Student: The target is the phosphocarrier protein HPr from Anaerobiospirillum: MIEVTYKLTDPRGMHARPAGQLVKVLSGFKSSVQLGSGANRVDGKRLLAVMKLAMQQGDDLTLVFEGEDEAEAAKTAEEFLKQNL

The starting nanobody is: DVQLVESGGGLVQAGGSLRLSCAASGFTFSDYNMYWGRQAPGKGREWVSGISHDGLMTAYASSVKGRFTISRDNAKNTLYLQMNNLKPEDTALYYCVKGDRKRRPVYGPDLASAYWGQGTQVTVSS

Predicted structure:
């Protein structure tokens, strides 16, 4: 199990375009991925669930990976977040 | 060359707080992910926390999550660890750690080939 936290930098927060791209990236891995805002955790492979987090610029996004490819999933998510959010 | 100088350790009662600092030199600090590690008496070294080079991504060992906060100041070449609600099991020598490569992961990296400082002792009494 891998847990990381990322502070969002995009002025529009977790808006539909990067949220959709993130969900597609995460869906390419066998590992389960939970995305969170505080105690609220959602399936990171479900776009509508991710959008319901309503995350804003400066919020801390928590990502929890669990599975055979969790290390690669976490690394890929880190790269995506730094370039797109 | 690479130097990592930890400070801020000490003796504190359970429930107390300490703030560790690490002064870094001999490399471009803002290019590297940085870490805190620790070694309890009679135990092996363990990763405690990591922070990305830009400070935007952080990760914590489960035993310290919610109590410890890693941060960095790239203008001062300094890494920090704020430790709150300290427990006797946090008693250890705490090390500032620099990865051997810029792209080591923030979470739970293999730090066997990393650069470790001399450490600062944290002792938590009941």
């Amino acid at each position: 199990m891998i847990e990381v936290t990322y502070k969002l930098t995009d002025p529009r927060g977790m808006h539909a375009r990067p949220a959709g791209q993130l969900v597609k990236v995460l869906s390419g891995f066998k590992s389960s991925v939970q995305l969170g805002s505080g105690a609220n955790r959602v399936d990171g492979k479900r776009l509508l669930a991710v959008m319901k987090l309503a995350m804003q610029q400066g919020d801390d996004l928590t990502l929890v990976f669990e599975g055979e490819d969790e290390a690669e999933a976490a690394k890929t998510a880190e790269e995506f977040l730094k370039q797109n959010l | 060359d690479v130097q990592l100088v930890e400070s801020g350790g000490g003796l504190v009662q359970a429930g107390g707080s300490l703030r560790l600092s690490c002064a870094a030199s001999g490399f471009t600090f803002s290019d590297y992910n940085m870490y805190w590690g620790r070694q309890a008496p009679g135990k092996g070294r363990e990763w405690v926390s990591g922070i990305s080079h830009d400070g935007l991504m952080t990760a914590y060992a489960s035993s310290v999550k919610g109590r410890f906060t890693i941060s960095r100041d790239n203008a001062k070449n300094t890494l920090y660890l704020q430790m709150n609600n300290l427990k006797p099991e946090d008693t250890a020598l705490y090390y500032c750690v620099k990865g051997d490569r810029k792209r080591r992961p923030v979470y739970g990296p293999d730090l066997a080939s990393a650069y470790w400082g001399q450490g600062t002792q944290v002792t938590v009494s009941s």

Tutor: Every structure and effect on binding here is computed, not measured.

Student: The first trial changes H to V at position 53 and T to R at position 58, numbering sequentially along the chain. Claim: the variant and the starting sequence bind about equally. True or false?

Tutor: True in the predictions, so the start remains the parent sequence. In the binder's CDR2, R58 keeps the backbone hydrogen bond to target T5 and adds a salt bridge to D60, while V53 loses a glancing touch on target K82. Binder Y60 and Y107 also gain contacts with target E3 and A71, yet no clear benefit follows.

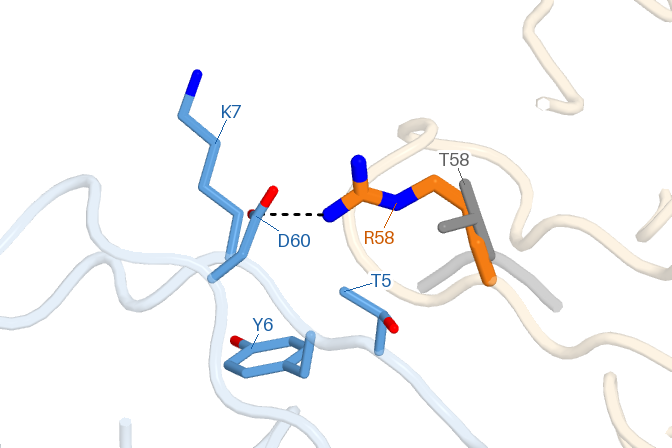
T to R at position 58, with the old side chain gray, the new one orange, and target residues including T5 and D60 blue. Throughout, dashed lines are the polar contacts of just the one model drawn; the text goes by what most predictions agree on, which may be fewer bonds.

Student: Is N to R at position 33, with M to P at position 57, an improvement?

Tutor: No, it's a predicted step backward, with no reliable pose. Binder N33 only grazes target E78, whereas M57 rests against target V4, Y6 and E78. Proline may sacrifice that packing and strain the backbone, though either edit could be responsible.

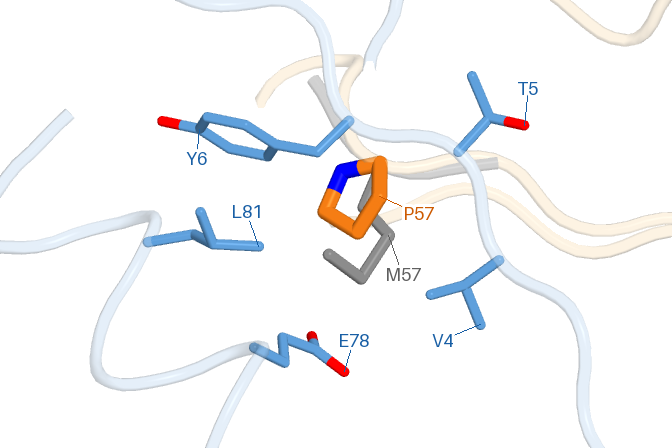
M to P at position 57, overlaid on the parent pose near target V4, Y6 and E78.

Student: How does L to Y at position 56 stack up?

Tutor: Behind the parent sequence in predicted binding. Binder L56 touches target Y6, K7 and T9, and bonds to K7 backbone to backbone. The variant's placement is uncertain, but a rigid ring may fit there less well than leucine.

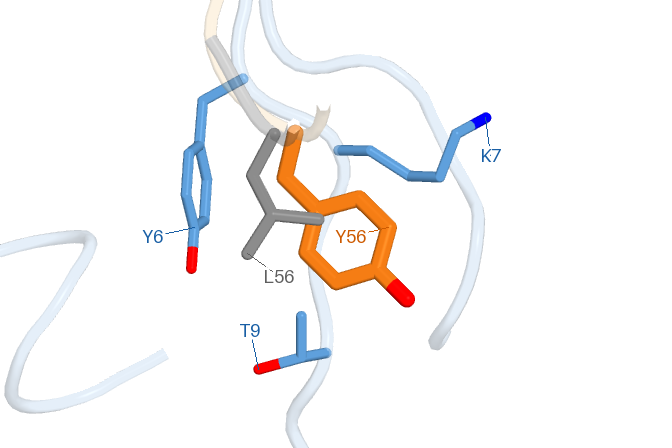
L to Y at position 56, beside target Y6, K7 and T9.

Student: Claim: M to N at position 57, with A to F at position 59, leaves binding about equal. True or false?

Tutor: False; predicted binding is worse, and the pose is unclear. Binder M57 and A59 both lie against target V4. Asparagine may give up hydrophobic contact, or phenylalanine may crowd the strand.

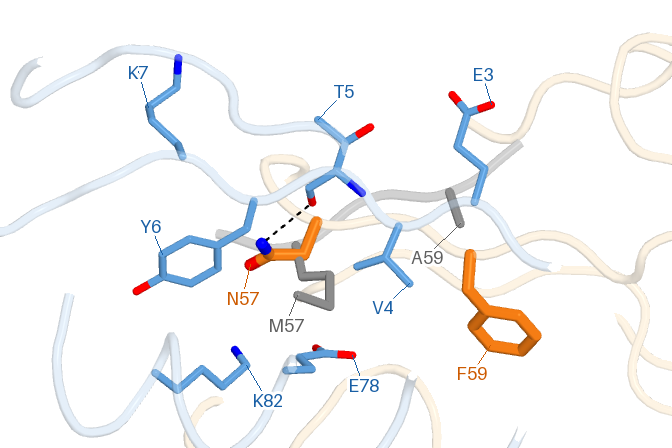
M to N at position 57 and A to F at position 59, near target V4, Y6 and E78.

Student: Is Y to W at position 107 an improvement?

Tutor: Yes, a predicted improvement, and it becomes the parent sequence. This CDR3 residue keeps its contacts with target I2 and V4 and now reaches A71. The larger ring probably covers more of that hydrophobic patch.

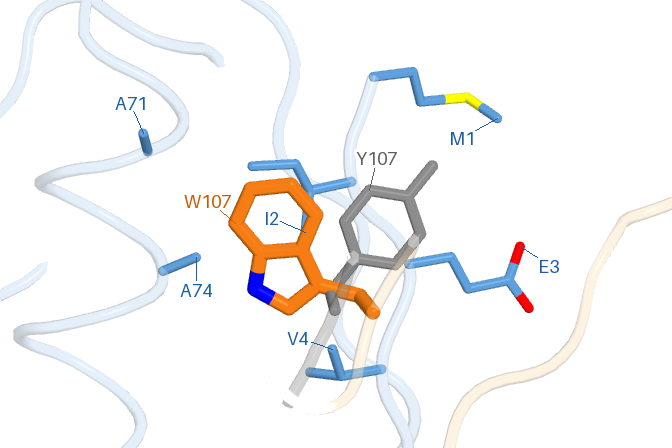
Y to W at position 107, beside target I2, V4 and A71.

Student: How does A to M at position 59 compare?

Tutor: It falls behind in the predictions. Binder A59 sits against target V4, and with methionine no dependable pose emerges. There may be room only for a small side chain.

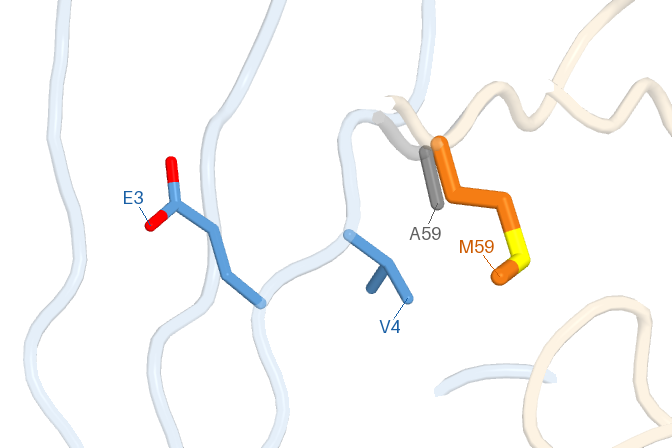
A to M at position 59, beside target E3 and V4.

Student: Claim: T to H at position 58, with W to M at position 107, binds about as well as the parent sequence. True or false?

Tutor: False; it is predicted to bind far worse and cannot be placed reliably. Binder T58 bonds to the backbone of target T5, and W107 covers target I2, V4 and A71. Methionine may replace that ring poorly, but histidine could also contribute.

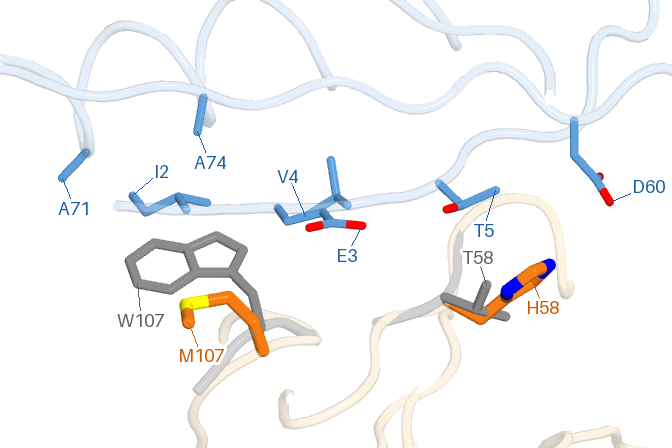
W to M at position 107 and T to H at position 58, overlaid on the parent pose near target I2, V4, T5 and A71.

Student: Does L to R at position 56, with V to L at position 106, improve matters?

Tutor: No, it's a large predicted step backward, leaving the pose unresolved. Binder V106 has no stable target contact, while L56 leans on target K7 and T9. An arginine might be repelled by that lysine, although the edits aren't separated.

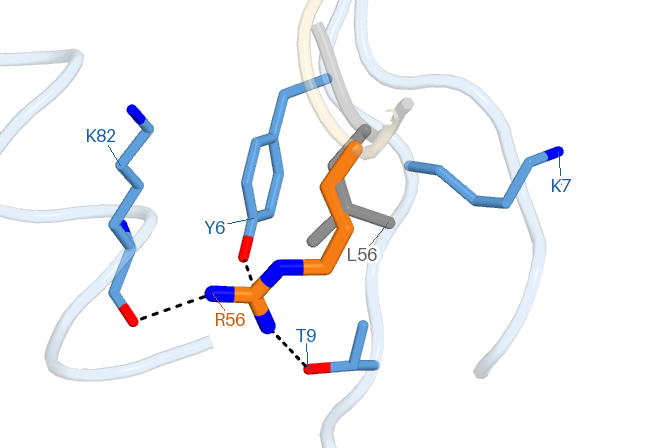
L to R at position 56, near target Y6, K7 and T9.

Student: How does W to I at position 107 stack up?

Tutor: Behind, by prediction, with no trustworthy pose. Isoleucine is hydrophobic too, but its short, branched shape probably cannot span target I2, V4 and A71 as tryptophan does.

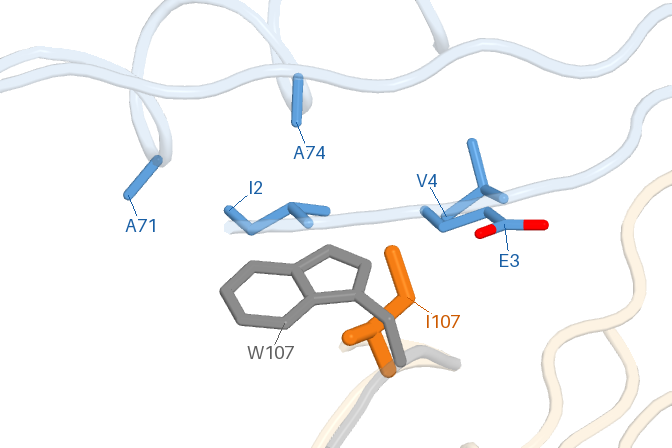
W to I at position 107, overlaid on the parent pose near target I2, V4 and A71.

Student: Claim: A to N at position 59, with R to I at position 103, makes little difference. True or false?

Tutor: False; modelled binding is far worse, and placement is uncertain. Binder R103 makes no lasting target contact, while A59 meets target V4. Crowding would fit all the larger replacements at position 59, though an indirect effect through CDR3 is possible.

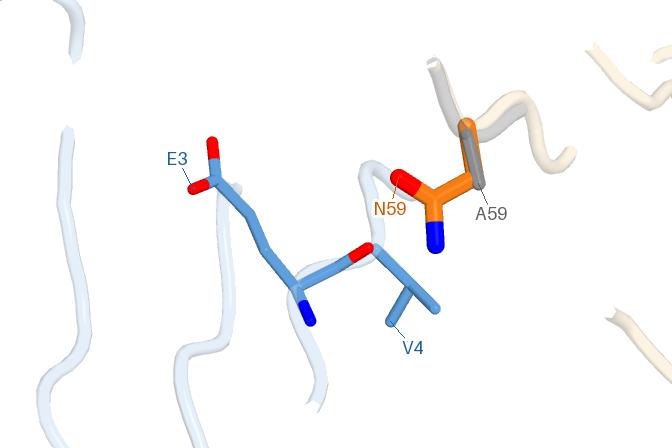
A to N at position 59, overlaid on the parent pose near target E3 and V4.

Student: Is L to N at position 56, with M to P at position 57, an improvement?

Tutor: No, predicted binding slips, and no clear pose forms. Binder L56 contacts target K7 and T9, and M57 contacts target Y6 and E78. Either replacement may remove useful nonpolar packing.

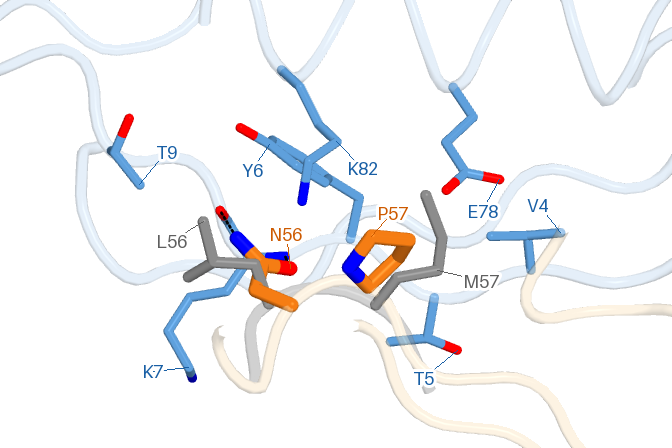
M to P at position 57 and L to N at position 56, near target Y6, K7, T9 and E78.

Student: How does T to Y at position 58, with P to H at position 105, compare?

Tutor: It comes out ahead in the predictions, and both edits carry forward. Binder Y58 keeps the backbone bond to target T5, lies against that residue, and hydrogen-bonds to target D60. Where binder P105 has no stable contact, H105 meets the target helix at K75, E78 and E79. Either gain could explain the result.

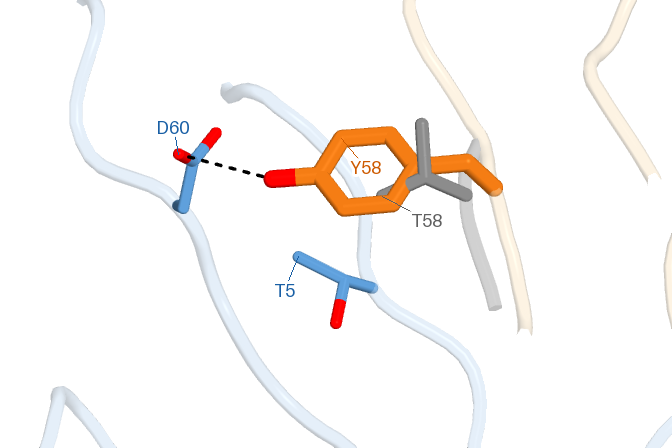
T to Y at position 58, beside target T5 and D60.

Student: Claim: W to S at position 107 binds about as well as this new parent sequence. True or false?

Tutor: False; it is predicted to bind better, and serine stays. The ring's contacts with target I2, V4, A74 and K75 give way to side-chain and backbone hydrogen bonds with E78. Binder Y60 gains a backbone bond to target E3, binder S62 touches target M1, and binder H105 bonds to target E79, though Y58 loses its bond to target D60.

Unlike isoleucine or methionine, serine offers a hydroxyl to the glutamate, and its small size may let the binder settle closer. That benefit might depend on the edits at positions 58 and 105, which those earlier variants lack.

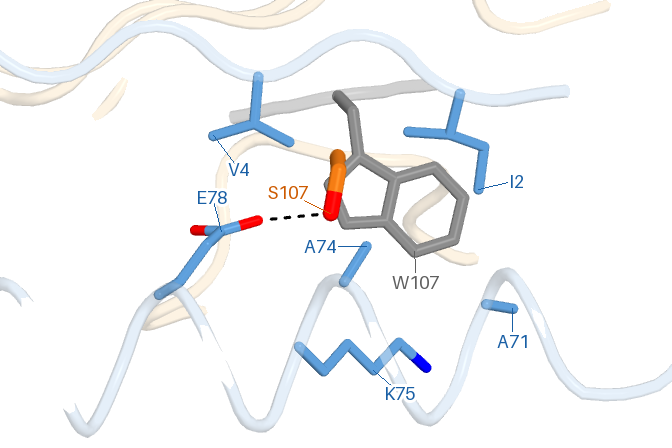
W to S at position 107, near target I2, V4, K75 and E78.

Student: Is M to R at position 57 an improvement?

Tutor: No, it's a large predicted setback, without a reliable pose. Binder M57 nestles between the target's strand, at V4 and Y6, and its helix, at E78 and K82. Burying a charge in that groove is probably costly, even with a glutamate nearby.

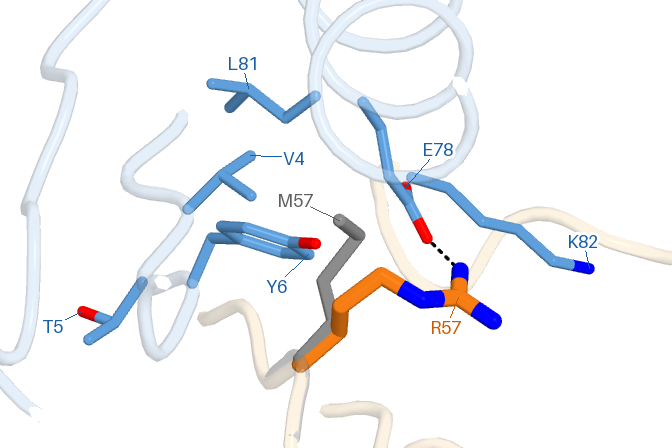
M to R at position 57, among target V4, Y6, E78 and K82.

Student: How does Y to V at position 58, with R to E at position 104, stack up?

Tutor: Ahead in predicted binding, so both edits join the parent sequence. The contacts don't explain why: binder V58 keeps the packing and backbone bond with target T5, and E104 keeps a backbone hydrogen bond to target K82. Valine may favor a strand shape, or glutamate may suit the lysine's positive charge.

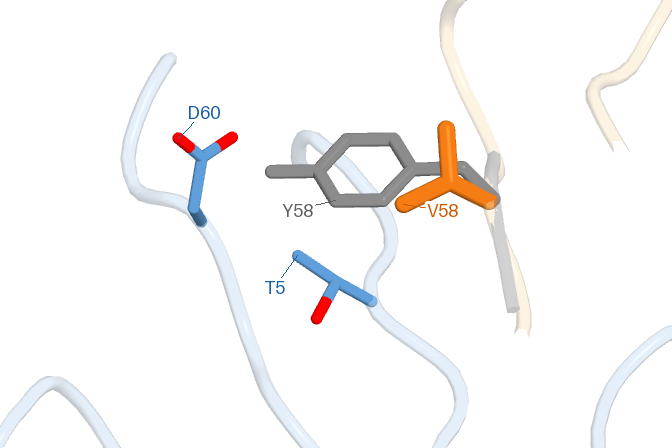
Y to V at position 58, beside target T5 and D60.

Student: Claim: V to N at position 58, with E to Q at position 104, leaves binding about equal. True or false?

Tutor: False; predicted binding is far worse. Binder N58 retains the backbone bond to target T5 but loses the packing, and the uncharged Q104 no longer holds target K82. Both losses may matter.

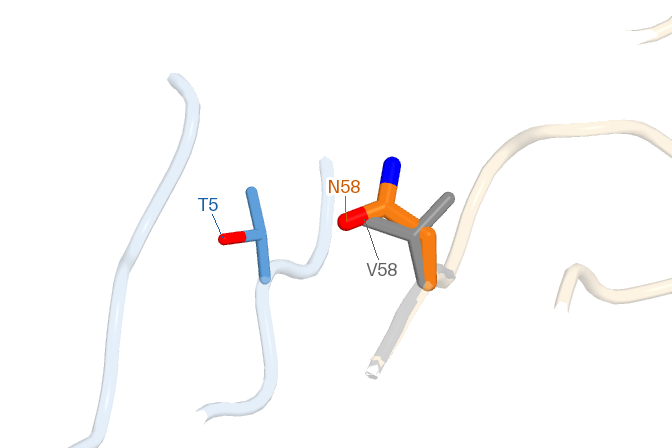
V to N at position 58, beside target T5.

Student: Which design is best overall?

Tutor: The one carrying T to V at position 58, R to E at position 104, P to H at position 105 and Y to S at position 107. It has a confidently modelled interface and is predicted to bind far better than the start: DVQLVESGGGLVQAGGSLRLSCAASGFTFSDYNMYWGRQAPGKGREWVSGISHDGLMVAYASSVKGRFTISRDNAKNTLYLQMNNLKPEDTALYYCVKGDRKREHVSGPDLASAYWGQGTQVTVSS

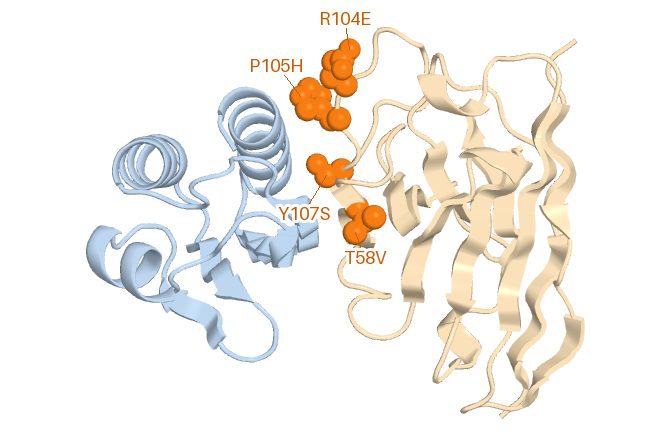
The final complex, with the target pale blue, the binder pale orange, and side chains that differ from the start as orange spheres.

Student: What does this target want from a binder?

Tutor: The predictions favor backbone pairing along the target's first strand, with binder L56, V58, Y60 and S62 bonding to target K7, T5, E3 and M1. Within that stretch, they favor leucine at 56, a flexible hydrophobic methionine at 57 between strand and helix, a side chain at 58 that rests on target T5, and a small alanine at 59.

They also favor a polar grip on the target helix, with binder E104 at target K82, binder H105 at target E79, and binder V106 and S107 bonding to target E78. The choices at 58, 104 and 105 rest only on paired edits.

They argue against tyrosine at 56, arginine at 57, extra bulk at 59, and swapping a ring at 107 for an aliphatic chain. Paired edits also cast doubt on polar residues at 56, proline or asparagine at 57, and histidine or asparagine at 58.